A nanobody against an MTH1187 family protein, one step at a time

Our starting design is a nanobody that sits against a largely helical face of its target, an MTH1187 family thiamine-binding protein from a Gemmatimonadota bacterium. Nothing here is measured: the structures are computed, and the effect of every swap is inferred from them.

The target: MLFNVTMIPIGAGDNLTEPIAAVVRRIADSGLSYQLTGTSTLIEGEWREVMPLLEACVNELAERHPRVYASITIDHHPGKTDRIREAVQNVEEALGREVRTEP

The starting binder, numbered sequentially rather than by an antibody scheme: QVQLVESGGGLVRPGGSLRLSCAASGSISSFYDMGWYRQAPGKQRELVARIFDDGDTKYADSVKGRFTISRDNAKNAVYLQMNSLKPEDTAVYYCNAMGKDYLGRYYWGQGTQVTVSS

Predicted starting complex, target first:
């Protein structure tokens, strides 16, 4: 499954770097495949690998903030793996050229 | 204060076997999943095997049929039986587990070296 996750701690003000870094550290420590983007984090794994991780992320933010807003989008394609890299490659094949995945 | 400690690494000839053990110490009561990762020099850390609290397992394709993961929930321990070892299996092997506590922390061991060479 490919998860696209955004978590926003309410009451953190306009500097979200430290809360985001705490969440990303926890995701990195899981050993799951992930990619941080400008507005979200992509995580690849099974439901039972990812959902306890996301609950833990919400709970960690809630220890320091009065409210947490989270948005989770799930793309489930049975039998497919390495979806983070393949999604870019599939678009490149359809376009007939490479696309930039880093600024 | 939870710590994971790996043991059972060493030097073995191709075709040989090793059994890795990882035990948790400290005040945590249980884990969701436990697993083994490995990292060869100059490579990224990769999943080897994972076992869930219901006994379901997941393996990297490169080790399927050769490696077997198991766990003892009463001891908070995880094991990796590695058979038919190849030089490509040479790496530092790390134990990993996710706690079932409210904050759901991930714990990593310090690693144990496995070397497969003639």
């Amino acid at each position: 499954m490919l998860f696209n996750v955004t978590m926003i701690p309410i009451g953190a003000g306009d500097n979200l770097t430290e809360p985001i870094a705490a969440v990303v550290r926890r995701i990195a420590d899981s050993g799951l495949s992930y990619q941080l983007t400008g507005t979200s984090t992509l995580i690849e794994g099974e439901w039972r690998e990812v959902m306890p991780l996301l609950e833990a992320c919400v709970n960690e933010l809630a220890e320091r903030h009065p409210r947490v807003y989270a948005s989770i989008t799930i793309d489930h394609h049975p039998g497919k793996t390495d979806r983070i890299r393949e999604a870019v490659q599939n678009v490149e094949e359809a376009l007939g050229r490479e696309v930039r995945t880093e600024p | 204060q939870v710590q994971l400690v790996e043991s059972g690494g060493g030097l073995v000839r191709p075709g040989g076997s090793l059994r890795l053990s990882c035990a948790a110490s400290g005040s945590i009561s249980s884990f969701y999943d436990m697993g083994w990762y490995r990292q060869a020099p100059g490579k990224q850390r990769e999943l080897v095997a994972r076992i869930f609290d219901d006994g379901d397992t997941k393996y990297a394709d490169s080790v399927k049929g050769r490696f077997t993961i198991s766990r003892d929930n009463a001891k908070n321990a995880v094991y990796l039986q590695m058979n038919s070892l190849k030089p490509e299996d040479t790496a530092v092997y790390y134990c990993n587990a996710m706690g079932k506590d409210y904050l759901g922390r991930y714990y990593w061991g310090q690693g144990t070296q496995v070397t497969v060479s003639s």

On one side, CDR2 meets charged residues. The binder's Asp54 and Asp56 form salt bridges with target Arg48, its Arg50 and Lys58 do the same with Glu49, and its Phe52 lies against both target residues. In the middle, binder Tyr32 and Met98 rest on target Pro52.

On the other side, CDR3 uses its backbone, hydrogen bonding from Tyr102 to target Asn59 and from Leu103 and Gly104 to target Arg26. Binder Tyr106 covers target Asp29, Ser30 and Leu53, while framework residues Tyr37 and Trp108 lean on target Gly31. Every swap is made in the binder, on the best design so far, which we will call the current lead.

We begin with Tyr102His + Leu103Ile + Arg105Phe, a probable impairment. In the starting design, Tyr102 lies against target Asn59 and Glu63, Leu103 against Asn59 and Glu60, and Arg105 only grazes Arg26. The variant has no reliable modelled pose, so we cannot trace the loss to any one swap.

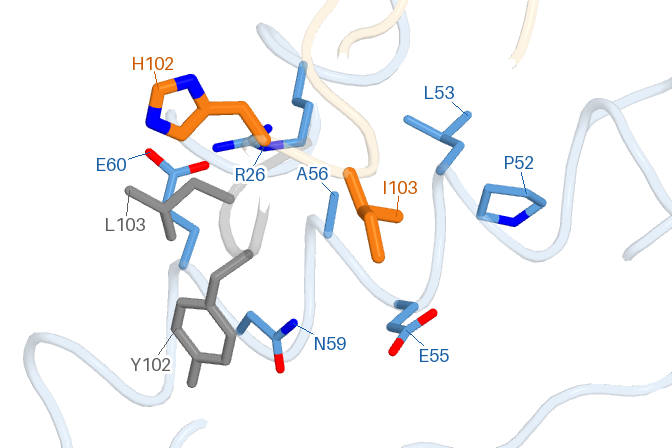
Leu103Ile and Tyr102His overlaid on the earlier pose near target Arg26, Asn59 and Glu60, with old side chains gray, new ones orange and target residues blue. The close-ups each come from a single predicted structure, whose polar contacts are dashed; the discussion ignores those that don't recur across predictions.

With Phe52Leu + Leu103Ile + Gly104Glu, the binder is predicted to bind far less tightly. Its placement is again uncertain. The swaps remove the ring over target Arg48 and Glu49 and alter both residues that hydrogen bond to Arg26, so either side could be responsible.

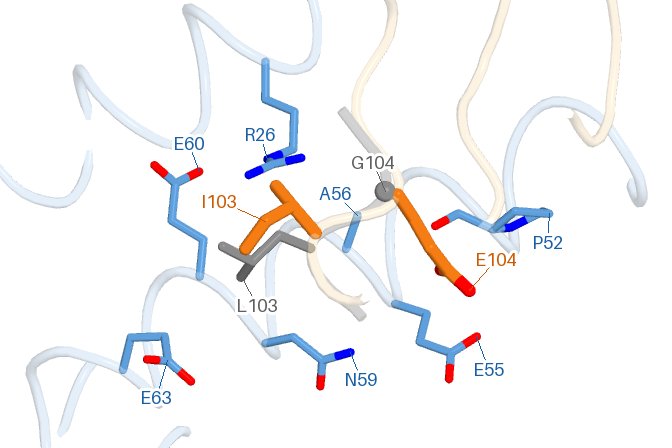
Leu103Ile and Gly104Glu overlaid on the earlier pose, near target Arg26, Ala56 and Asn59.

Asp56Gln leaves the predicted interaction undisturbed. The salt bridge to target Arg48 becomes a hydrogen bond. A neutral polar partner seems sufficient here, perhaps because binder Asp54 still supplies a negative charge. We keep the starting design.

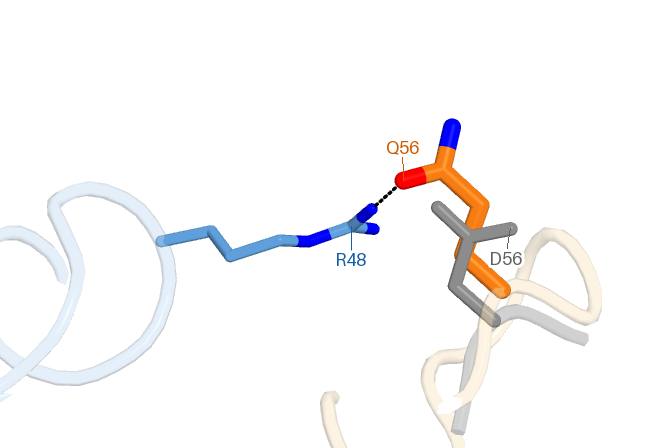
Asp56Gln beside target Arg48.

When Tyr32Ala is introduced, predicted binding improves. The tyrosine rested on target Pro52, whereas alanine makes no lasting contact, and binder Tyr102 gains another hydrogen bond to target Asn59. Removing the ring may let CDR3 settle differently, though that is only an inference. This becomes the current lead.

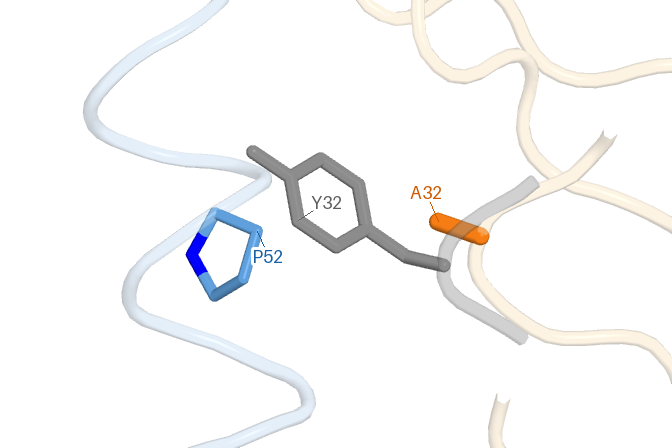
Tyr32Ala beside target Pro52.

Next is Phe52Tyr + Asp56Val, and computed binding is diminished. Tyr52 keeps the ring on target Arg48 and Glu49 and adds a hydrogen bond to Glu49. Val56, however, hardly reaches Arg48 and cannot offer it a polar partner. That is the likelier cost, although the swaps are not separated.

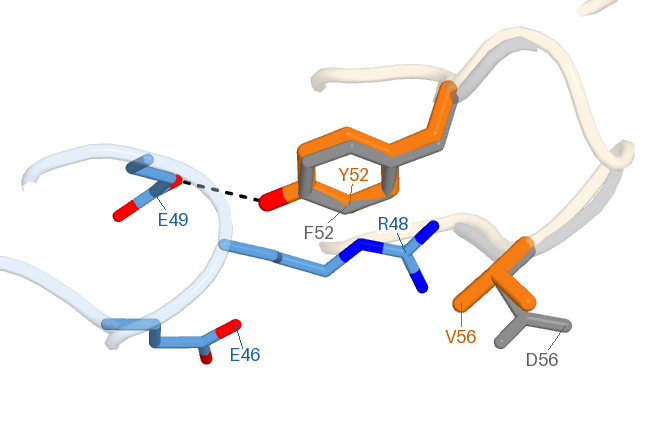
Phe52Tyr and Asp56Val with target Glu46, Arg48 and Glu49.

Leu103Arg + Tyr106Leu is a probable impairment, and a large one. Leu103 lay against target Asn59 and Glu60, and Tyr106 spanned Asp29, Ser30 and Leu53. Arginine might seem suited to the nearby glutamates, but the pair yields no dependable pose in which to check.

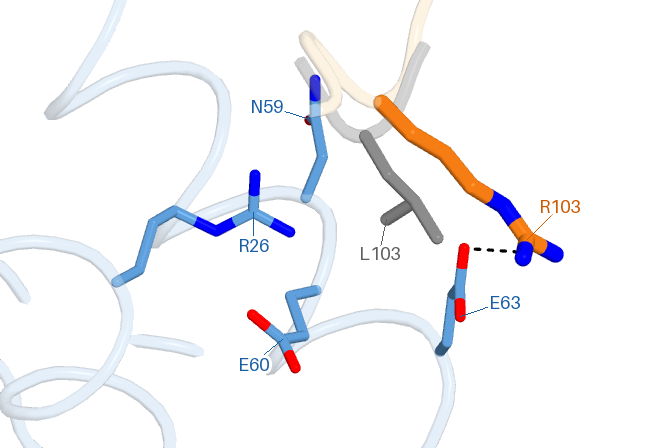
Leu103Arg among target Arg26, Asn59, Glu60 and Glu63.

With Phe52Leu + Asn96Arg + Tyr102Ser, the binder appears to bind much less tightly in the prediction. Two rings go, one from target Arg48 and Glu49 and one from Asn59, while a long cation replaces an asparagine that just brushed Asp29 and Ser30. Without a trustworthy pose, the blame stays shared.

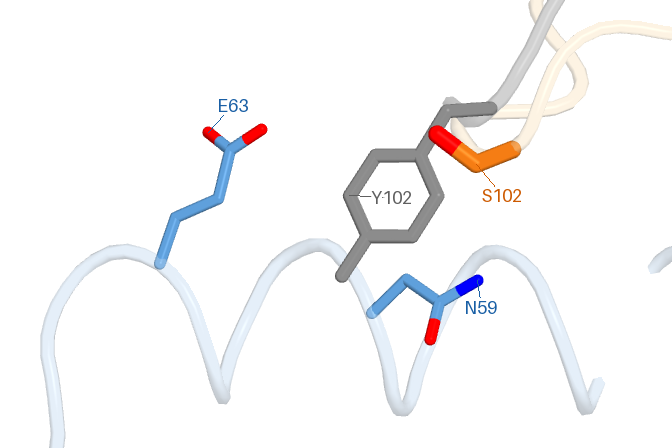
Tyr102Ser near target Asn59 and Glu63.

After Phe52Tyr + Asp53Glu + Gly104Val, the modelled interaction is about the same. Tyr52 again hydrogen bonds to target Glu49, and Glu53 gives up a marginal touch on Arg48. Val104 keeps the backbone bond to Arg26 and adds contact with Ala56. Meanwhile, binder Met98 leaves target Pro52 and binder Tyr102 loses its hydrogen bonds to Asn59. Gains and losses may cancel, and the current lead stays.

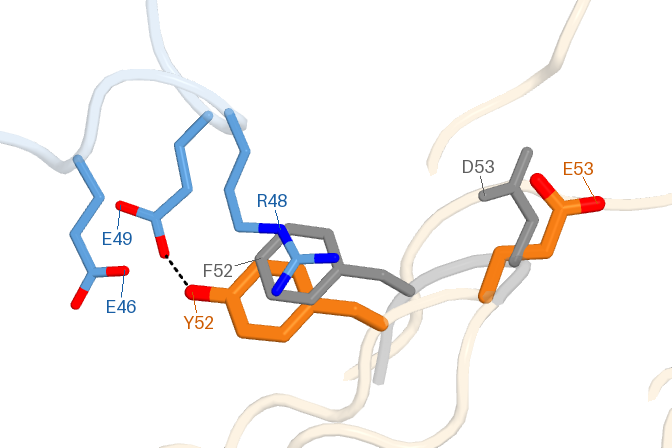
Phe52Tyr and Asp53Glu with target Glu46, Arg48 and Glu49.

When Gly104Leu + Tyr106Trp goes into the current lead, predicted binding declines sharply. Both swaps add bulk, one at the backbone bond to target Arg26 and the other over Asp29, Ser30 and Leu53. Crowding is plausible, but the pose is too uncertain to show it.

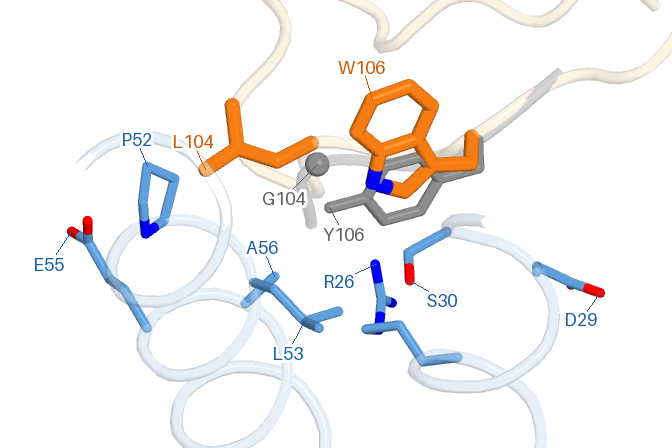
Gly104Leu and Tyr106Trp near target Arg26, Asp29, Ser30 and Leu53.

For Phe52Trp + Lys58Arg, computed binding is enhanced. Tryptophan lays a broader ring on target Arg48 and Glu49. In the current lead, Lys58 already forms salt bridges with Glu46 and Glu49; arginine keeps both and now lies against Glu49 as well as Glu46. Either swap could help by covering more surface, and we carry both forward.

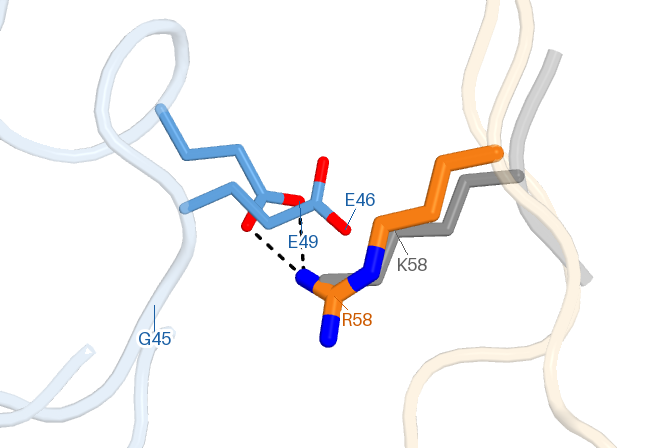
Lys58Arg with target Gly45, Glu46 and Glu49.

Now Ala32Tyr + Arg58Lys + Gly99Ala: probably a wash. Tyr32 returns to target Pro52 and hydrogen bonds to Arg48. Lys58 keeps both salt bridges but lies less closely on Glu49, Ala99 makes no lasting contact, and binder Leu103 slips off target Asn59. Either positive residue seems workable at binder position 58, and the current lead is unchanged.

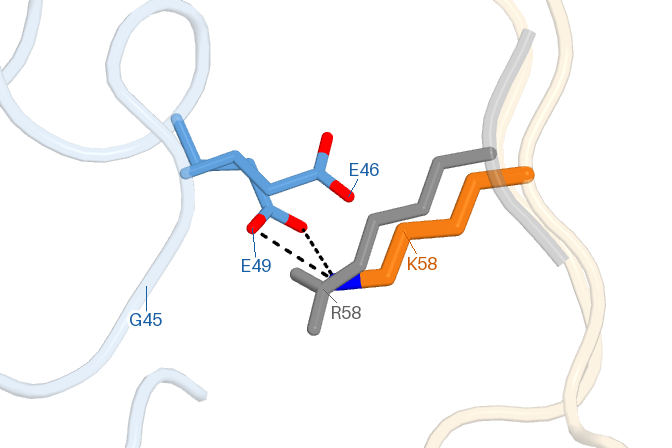
Arg58Lys with target Gly45, Glu46 and Glu49.

With Met98Leu alone, the binder is expected to bind less tightly. Methionine rests on target Pro52, while leucine scarcely reaches it. Both are hydrophobic, so the difference is probably shape, with the longer, unbranched chain better able to reach the proline.

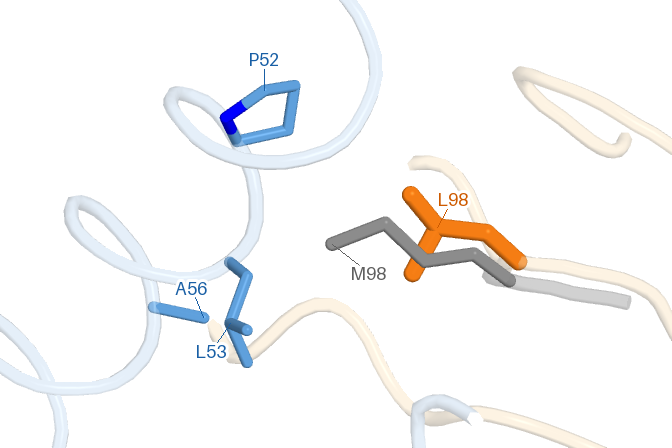
Met98Leu near target Pro52, Leu53 and Ala56.

Due to Asp54Gln + Tyr102Phe, the predicted interaction is badly undermined. Gln54 loses the salt bridge to target Arg48 and, unlike glutamine at binder position 56, finds no steady replacement. Phe102 lies against Asn59 and Glu63, but the hydrogen bonds to Asn59 are gone. Polar contacts are lost on both sides at once, and we cannot say which matters more.

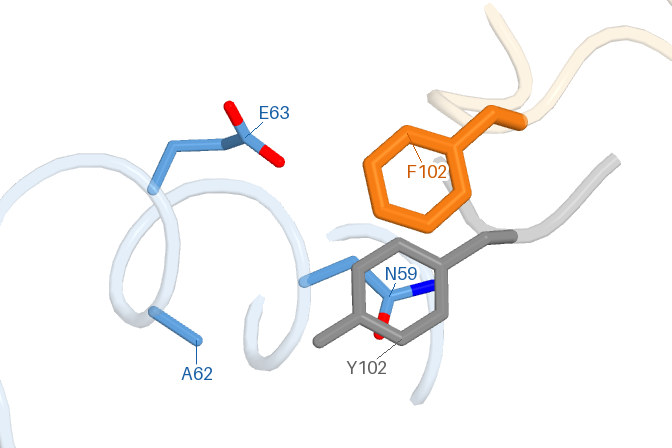
Tyr102Phe near target Asn59, Ala62 and Glu63.

When Ser29Leu + Ala32Tyr + Asp33Tyr is introduced, modelled binding improves. Binder position 29 has no steady target contact before or after. Tyr32 regains target Pro52, and Tyr33 lightly touches Ser30, Arg48 and Glu49, while binder Trp52 gains a hydrogen bond to the backbone of Arg48. Removing an acid near Glu49 may help, as may a better seated tryptophan, but no swap can take sole credit. All three join the current lead.

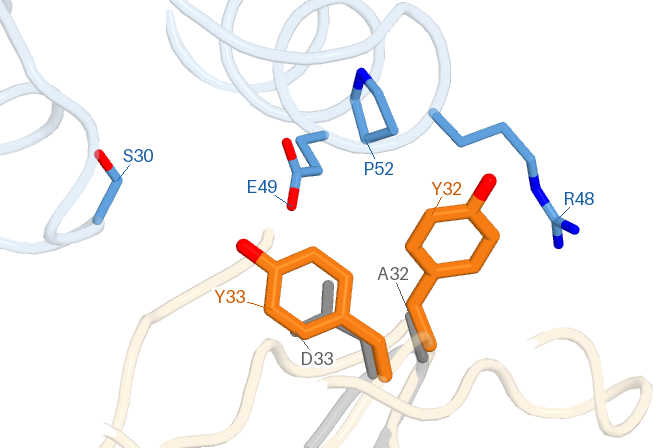
Ala32Tyr and Asp33Tyr with target Ser30, Arg48, Glu49 and Pro52.

For Arg58Tyr + Leu103Glu, predicted binding is greatly diminished. Tyr58 loses the contacts with target Glu46 and Glu49, including the salt bridge to Glu49. Glu103 keeps its backbone bond to Arg26, but gives up leucine's contact with Asn59 and Glu60 and brings a negative charge close to Glu63. Both swaps look poorly matched to their acidic surroundings.

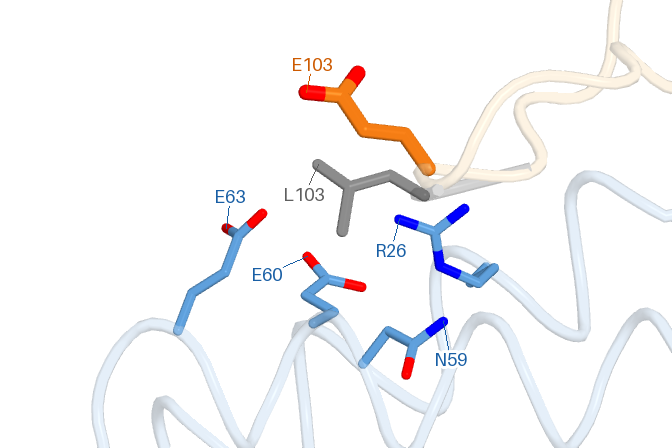
Leu103Glu among target Arg26, Asn59, Glu60 and Glu63.

Asp54Glu + Tyr106Leu is a probable impairment, by a wide margin. Glutamate keeps the charge that paired with target Arg48 but lengthens the side chain, and leucine removes the ring over Asp29, Ser30 and Leu53. No reliable pose emerges, so the contacts cannot explain the result.

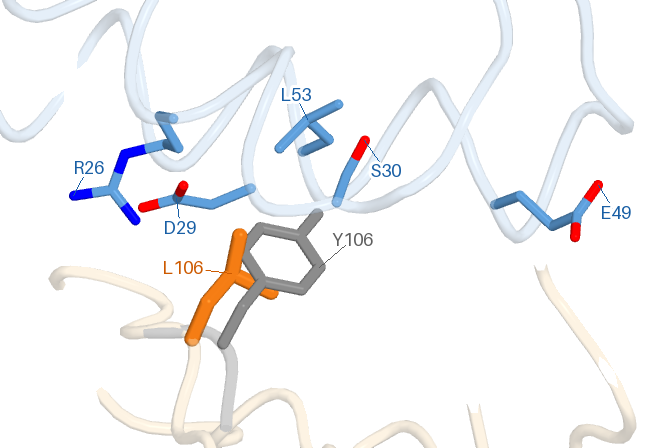
Tyr106Leu near target Asp29, Ser30 and Leu53.

The best design overall is therefore the one from the Ser29Leu + Ala32Tyr + Asp33Tyr step. It differs from the start by Ser29Leu + Asp33Tyr + Phe52Trp + Lys58Arg, with Tyr32 restored. Its predicted binding is far better than the start's, although confidence in the modelled interface is only moderate.

Its sequence: QVQLVESGGGLVRPGGSLRLSCAASGSILSFYYMGWYRQAPGKQRELVARIWDDGDTRYADSVKGRFTISRDNAKNAVYLQMNSLKPEDTAVYYCNAMGKDYLGRYYWGQGTQVTVSS

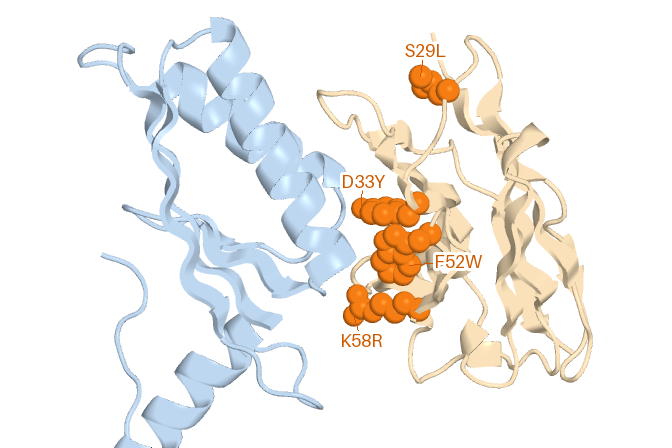
The final complex, with the target pale blue, the binder pale orange and side chains that differ from the start as orange spheres.

So what does this target want? Around its Arg48, Glu46 and Glu49, the predictions favor matched charges flanking an aromatic ring. On the binder, that means aspartate at 54, aspartate or glutamine at 56, positive residues at 50 and 58, and a ring at 52, tryptophan in the best design. Over target Pro52 they favor methionine at binder position 98, while 32 can be alanine or tyrosine depending on its neighbors.

In CDR3, they favor keeping Tyr102, Leu103, Gly104 and Tyr106, with the backbone bonds to target Asn59 and Arg26, although valine at 104 is tolerated in one combination. The framework contacts from Tyr37 and Trp108 persist but are never tested. The clearest thing to avoid is leucine at 98. With less certainty, since these swaps come in groups, the predictions also argue against leucine at 52, valine at 56, losing the charge at 54 or 58, an acid at 103, and replacing the tyrosine at 102 or 106.